User: A tryptophan on a strand marks this site on ribosomal silencing factor RsfS from Coriobacteriia.

Target: MAVTSLELAKTAAIAADQKKAEDILVLDLTGLSDVCDYFVICTGGNARLADAIVDEVREKVTANCGVRPISTEGRDGLNWILIDYGSVVVHVFQPEVRSYYRLERLWADAPRIELDIEGAMTSEIPCADLPEDALAPAFELSEDDLVDNLPESVDPTE

Starting nanobody: QVQLQESGGGLVQAGGSLRLSCAVSGSISRINQMDWYRQAPGKQRELVASLLLPSVTKYADSVKGRFTITRDNAKNTVYLQMNSLKPEDTAVYYCHAVLSEADRPDTLYDYWGQGTQVTVSS

A model of the two together, with the target as the first chain:
């Protein structure tokens, strides 16, 4: 019998918690997306922890669900790692990137799955300034910046 | 240098259709998110559609069922198919992307296009 998308999502969330991920959140997209049933979103406090969380999630999903990811993206940078299981996508952020993109705000309409784990998200994450050189300067575009002109597309790392 | 180039805007009668394109050029490692925003005269910019890697989409309520965002991974191009257009859809449409460059795969950048005008006549 195949494991459900919900069971896979919960297995991933529990694995993340076992590696001390913070602000763990499972979003129910089944009413909102035709291709993805759940997002699992969590925070690893630094690059090493984020990478360890990814390993634990993959290990436990393989062991408990018998499923390997279609792809894993972003491990070379560890700021925002994505583990694609098809109907479940796991997002592991470092704190600054989590606070800037606030993926859960984009999906505020999605019901949240109750989690009985220590690292479950219990309050909204405050919006934070982007670290220097972590992301492109387009974050300086507020809603009002588009009244005059869009910023030029430039490489901020030079 | 990474650049975003919109095309496909223009004048169309109410009830008509347009397809906007946004081509991303330059050396890209990966694209995490591509979006369409729009801004009507005298109004604030609003998100129209978002496509998050690998293929999860989100739409503004005002366009659900009428607009479709899709992506051609082979060409680093995103599309916005706009059907059943209304005068209220008149705006400049901007492409936006969150991506990493090939020589700096560990750093995400935000990029914006210059915008393309869509005008829907009644």

With each chain numbered sequentially, not by an antibody scheme, how do they meet?

Model: That tryptophan, target W80, touches all three binding loops, through binder N32 in CDR1, L52 in CDR2 and L108 in CDR3. Every structure and binding change here is a computed prediction, not a measurement.

User: Binder N32 rests against target W80. Could N32→R cost the binder some of its grip?

Model: Yes, the predicted grip loosens. The mutant has no reliable pose, so the cause is uncertain, though a long, charged side chain may fit poorly beside that ring. The starting design remains the baseline.

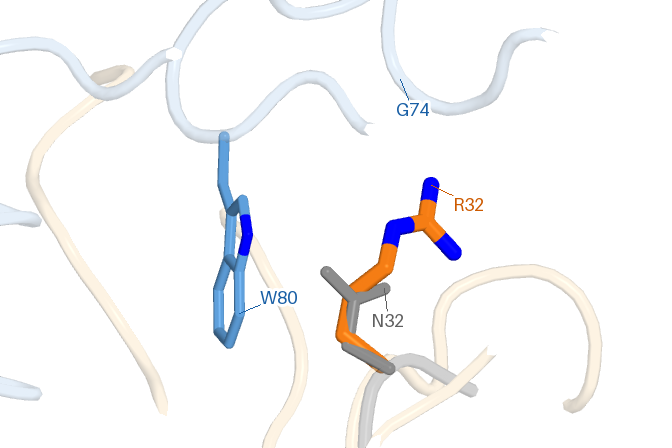
N32→R overlaid on the earlier pose, with the old side chain gray, the new one orange, and target G74 and W80 blue. These views use one predicted model apiece and draw its polar contacts as dashes; the text counts only contacts that most of the models share.

User: N32 touches target W80, while R104 and T107 in CDR3 have no lasting contacts. Can N32→Y + R104→N + T107→P be regarded as beneficial?

Model: Yes, the predicted benefit is large, and this becomes the baseline. Y32 lies against target W80 and L82 and hydrogen-bonds to the W80 backbone. N104 stays free, and P107 grazes target N79. As the pose shifts, binder R30 trades its bond to the W80 backbone for a salt bridge with target E73. Tyrosine plausibly suits this hydrophobic patch and its exposed backbone, but the three mutations share the credit.

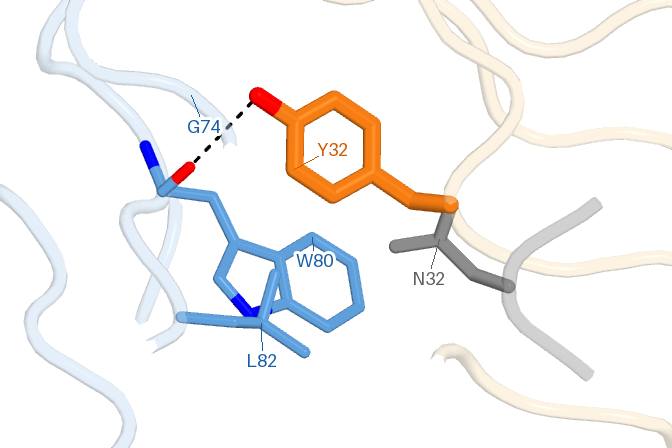
N32→Y beside target G74, W80 and L82.

User: P105 in CDR3 leans on target D76. Assume P105→E is introduced. Is binding predicted to drop?

Model: No, it's predicted to stay about level, and the baseline keeps proline. E105 finds no steady partner. Binder Q33 gains a hydrogen bond to target Y101 while binder D110 loses one to target Y100, so the changes may cancel.

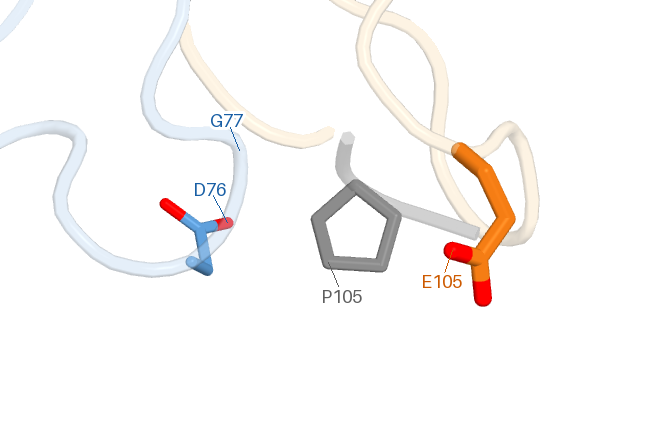
P105→E near target D76 and G77.

User: L53 in CDR2 sits against target L82. Is it true that L53→D leaves binding unaffected?

Model: No, predicted binding drops sharply, so leucine stays. No trustworthy pose emerges, but aspartate would presumably put a negative charge beside the target's hydrophobic L82 and acidic E73.

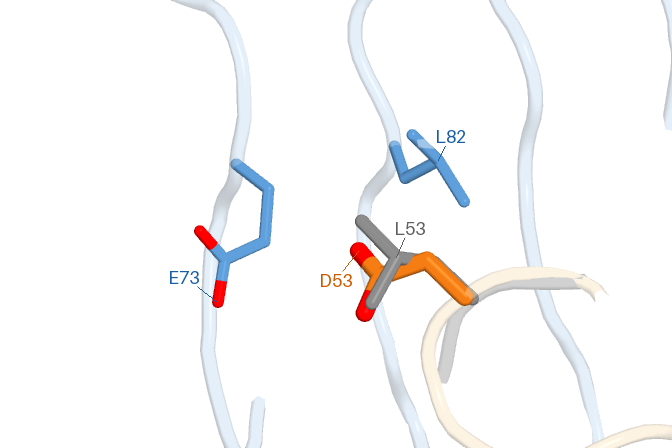
L53→D overlaid on the earlier pose, with target E73 and L82.

User: Q33 in CDR1 only brushes target W80. How do you rate Q33→M?

Model: Beneficial, the predictions suggest, and it joins the baseline. The pose shifts, and M33 just reaches target L106. So faint a contact doesn't explain the gain.

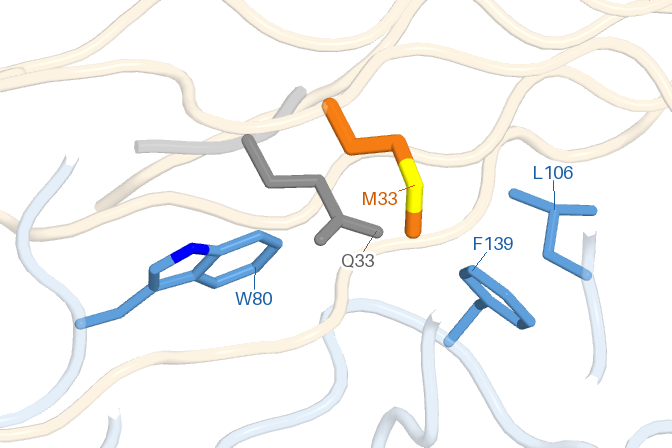
Q33→M with target W80, L106 and F139.

User: D110 in CDR3 nestles against target Y100 and Y101, hydrogen-bonding to both. Is the D110→Y mutant predicted to be the better binder?

Model: No, it's predicted worse, and aspartate stays. Y110 contacts target Y100 and A134 but makes neither hydrogen bond. The ring's packing apparently can't replace a carboxylate that accepts bonds from both tyrosines.

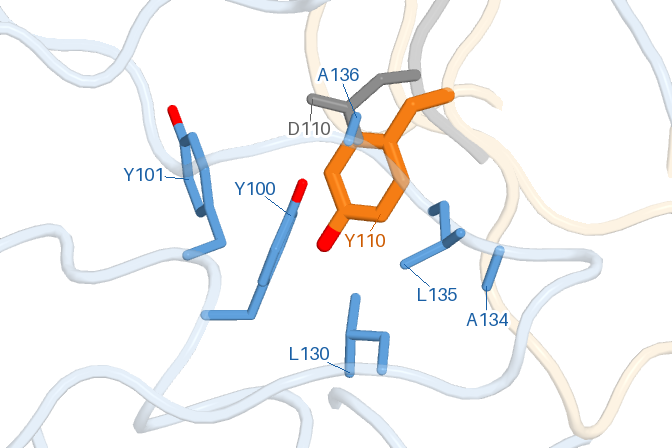
D110→Y among target Y100, Y101 and A134.

User: S55 in CDR2 skims target V35. Could S55→A loosen the binder's grip?

Model: No, the modelled grip stays much as before, and the baseline is unchanged. Despite a shift in pose, alanine skims V35 too, suggesting that the serine hydroxyl contributes little.

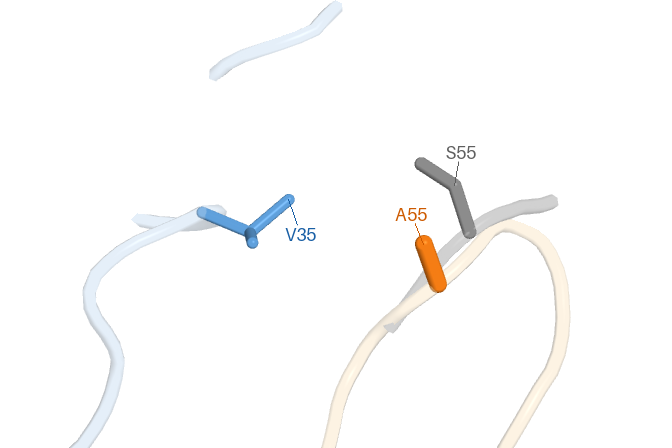
S55→A beside target V35.

User: L52 in CDR2 fits among target F39, W80 and L103. Can L52→Y be considered good for engaging the target?

Model: No, it's predicted to be highly detrimental, so leucine stays. In a shifted pose, Y52 keeps target F39 and L103 and reaches L106, but loses W80. This hydrophobic pocket probably suits leucine better than a larger ring with a polar tip.

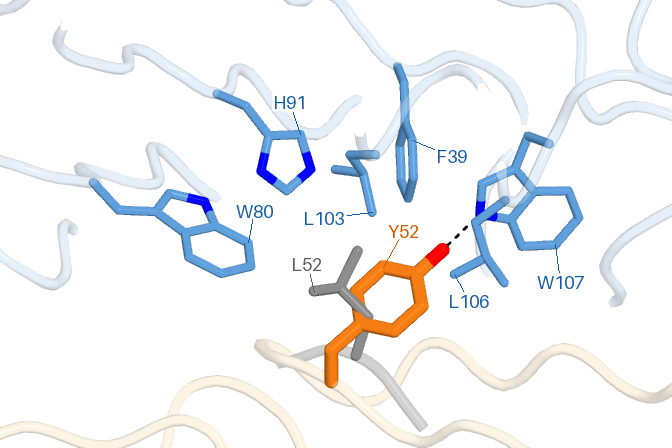
L52→Y amid target F39, W80, L103 and L106.

User: In CDR3, L99 has no steady partner, and D106 makes a backbone hydrogen bond to target N79. Given L99→I + D106→S, is binding predicted to drop?

Model: No, it's predicted to rise, and both enter the baseline. I99 stays off the target, while S106 keeps the backbone bond and adds another hydrogen bond to N79. A small hydroxyl may suit that amide, though the pose shifts and I99 could help indirectly.

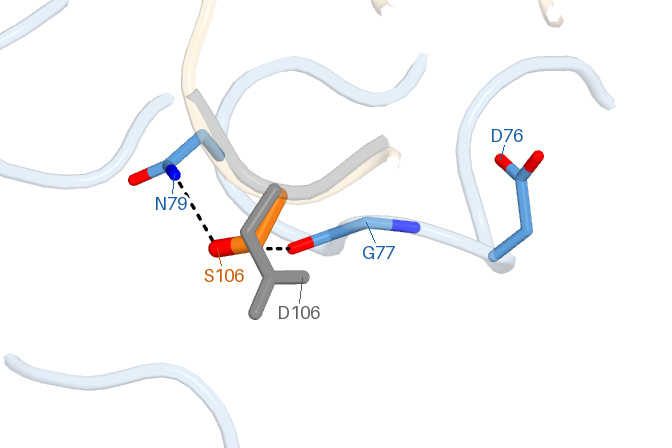
D106→S beside target D76, G77 and N79.

User: In CDR1, R30 lies on target E73 and G74 and forms salt bridges with E73 and D76, while M33 now touches target L135. Would R30→H + M33→L leave binding unaffected?

Model: No, computed binding falls steeply, and neither is kept. H30 still touches E73, but both salt bridges vanish, and L33 has no lasting contact. Binder Y32 also loses target L82. Shorter and mostly neutral, histidine probably can't span the acidic pair, although L33 may share the blame.

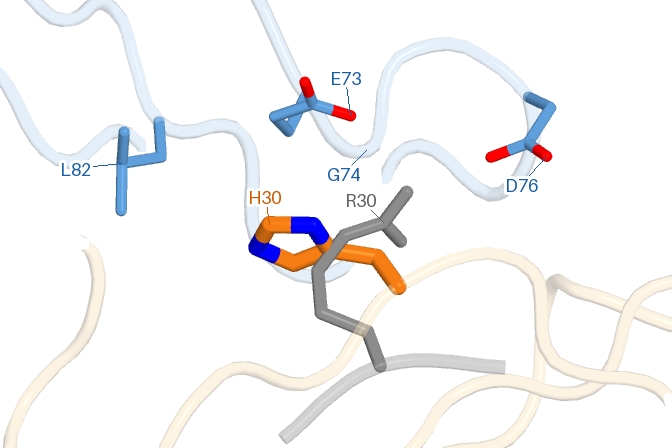
R30→H with target E73, G74, D76 and L82.

User: Binder D110 still hydrogen-bonds to target Y100 and Y101. Rate D110→S.

Model: Very harmful, by prediction, so the baseline stands. S110 holds no steady contact, and the binder adopts a different pose. Since tyrosine also loses those bonds, the position seems to need aspartate's particular reach and hydrogen-bond acceptors.

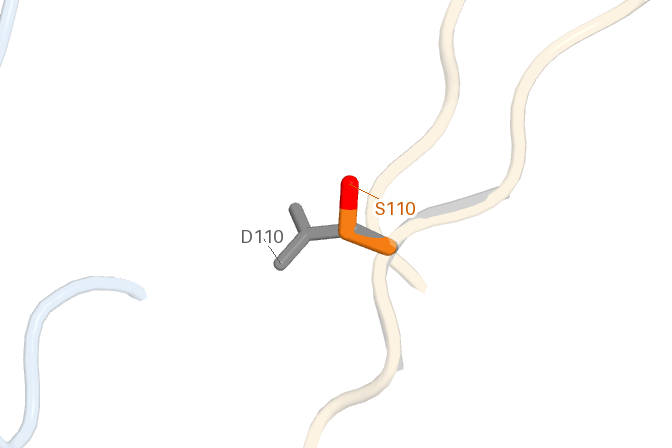
D110→S, with the earlier binder overlaid on the new pose.

User: S29 in CDR1 hydrogen-bonds to target D76, and P107 in CDR3 grazes target N79. Is the S29→H + P107→T mutant predicted to bind better?

Model: No, it's predicted far worse and is set aside. H29 keeps the bond and adds packing against D76, while T107 has no steady contact. In the shifted pose, binder Y32 loses its bond to the target W80 backbone, and binder P54 leaves target D84 and V89. Histidine's bulk or the loss of proline's rigidity could be responsible.

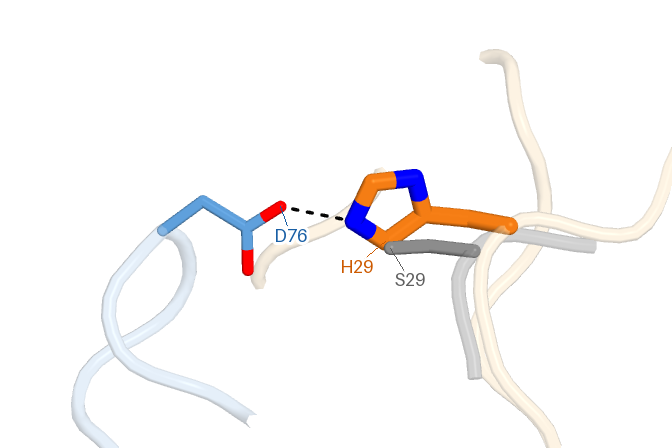
S29→H beside target D76.

User: In CDR3, S106 hydrogen-bonds to target N79, and Y109 brushes target Y101. Could S106→V + Y109→G cost some grip?

Model: Yes, the predicted grip loosens, and the baseline holds. V106 rests on target G77 without bonding to N79, and G109 just reaches target F139. Binder L108 also loses target Y101. Both the missing hydroxyl and a more flexible loop may contribute.

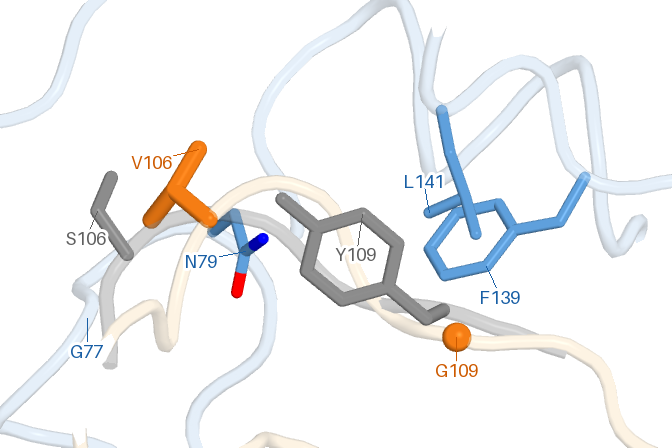
S106→V + Y109→G with target G77, N79, F139 and L141.

User: Binder Y32 engages target W80 and L82, while binder S106 bonds to target N79 and P107 grazes it. Can Y32→N + S106→E + P107→K be regarded as beneficial?

Model: No, it's expected to be strongly detrimental and isn't kept. N32 merely touches W80, and E106 retains only the backbone bond to N79. K107 gains a salt bridge with target D133, but binder R30 loses its bridge to target E73. The new charge pair seemingly can't repay the combined losses.

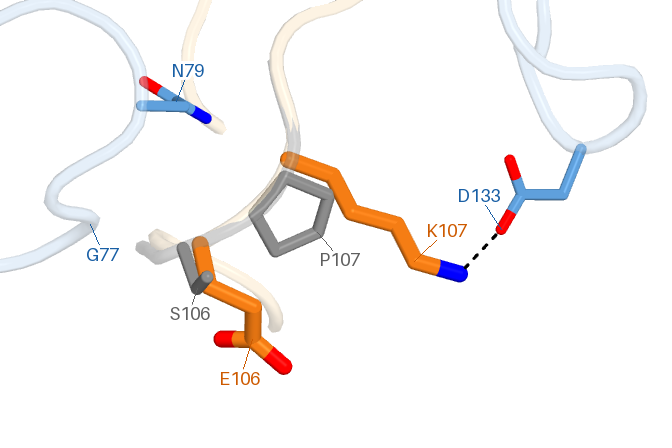
S106→E + P107→K near target G77, N79 and D133.

User: Binder Y32 covers target W80 and L82, and T57 in CDR2 lightly touches target W107. Assume Y32→T + T57→I. Is binding predicted to drop?

Model: Yes, it's predicted to drop, so the baseline stays. T32 touches W80 but loses the backbone bond and L82, while I57 remains marginal. The pose shifts, and binder R30 loses both salt bridges. Tyrosine may help hold CDR1 in place, though this pair doesn't isolate its effect.

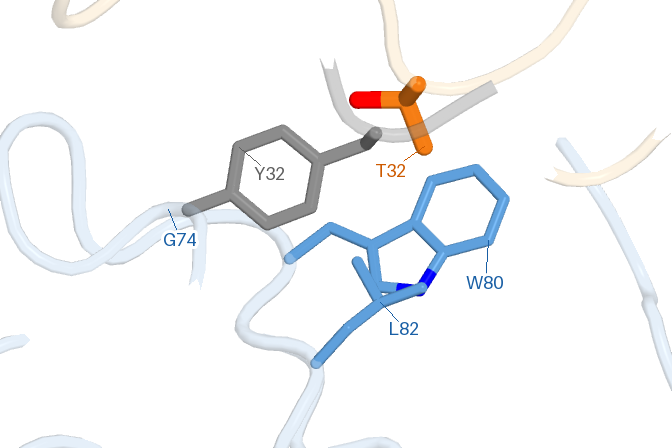
Y32→T beside target G74, W80 and L82.

User: Binder S106 bonds to target N79, and binder Y109 skims target Y101. Is it true that S106→I + Y109→P leaves binding unaffected?

Model: No, predicted binding drops greatly, and neither is kept. I106 loses the bonds to N79, and binder P105 leaves target D76. P109 settles against target Y100 and Y101, and the loop makes new backbone bonds to N79 and Y101. These gains may be outweighed by losing serine's bonds or by proline straining the loop.

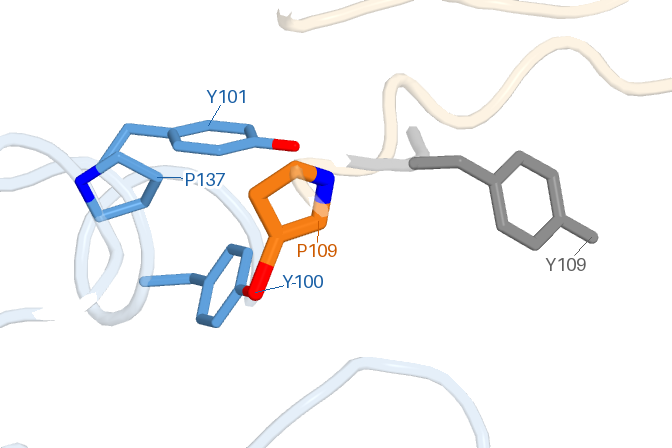
Y109→P with target Y100, Y101 and P137, the earlier binder overlaid on the new pose.

User: Which design comes out best overall?

Model: The one carrying N32→Y + Q33→M + L99→I + R104→N + D106→S + T107→P, which has a confidently modelled interface and is predicted to bind far better than the start.

Its sequence: QVQLQESGGGLVQAGGSLRLSCAVSGSISRIYMMDWYRQAPGKQRELVASLLLPSVTKYADSVKGRFTITRDNAKNTVYLQMNSLKPEDTAVYYCHAVISEADNPSPLYDYWGQGTQVTVSS

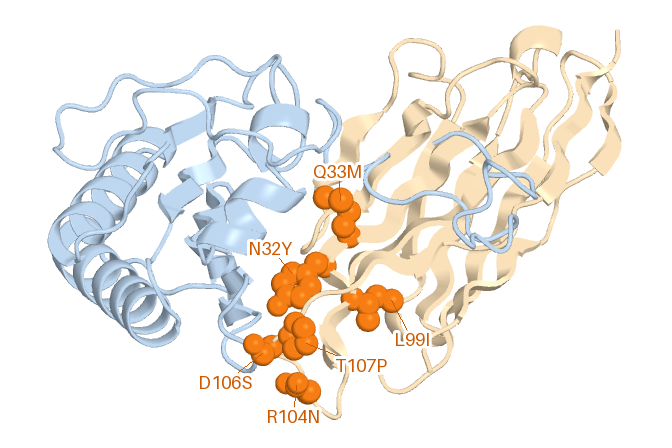
The final complex, with the target pale blue, the binder pale orange and the changed side chains as orange spheres.

User: What does this target want from a binder?

Model: The predictions favor a hydrophobic center ringed by specific polar contacts. Binder Y32 and leucines at 52, 53 and 108 cover the patch around target W80 and L82. Around it, the favored design has arginine at 30 for target E73 and D76, aspartate at 110 for target Y100 and Y101, and a small hydroxyl at 106 for target N79. The evidence for Y32, R30, S106 and P107 comes from combined mutations, while M33 helps alone for unclear reasons. Binder P54, V56 and K58 also make contacts but, like L108, are untested.

The predictions disfavor arginine at 32, an acid at 53, a bulky ring at 52, and trading the hydrogen bonds at 106 or 110 for packing. A new contact appears to be worth little if it displaces those already holding the loops in place.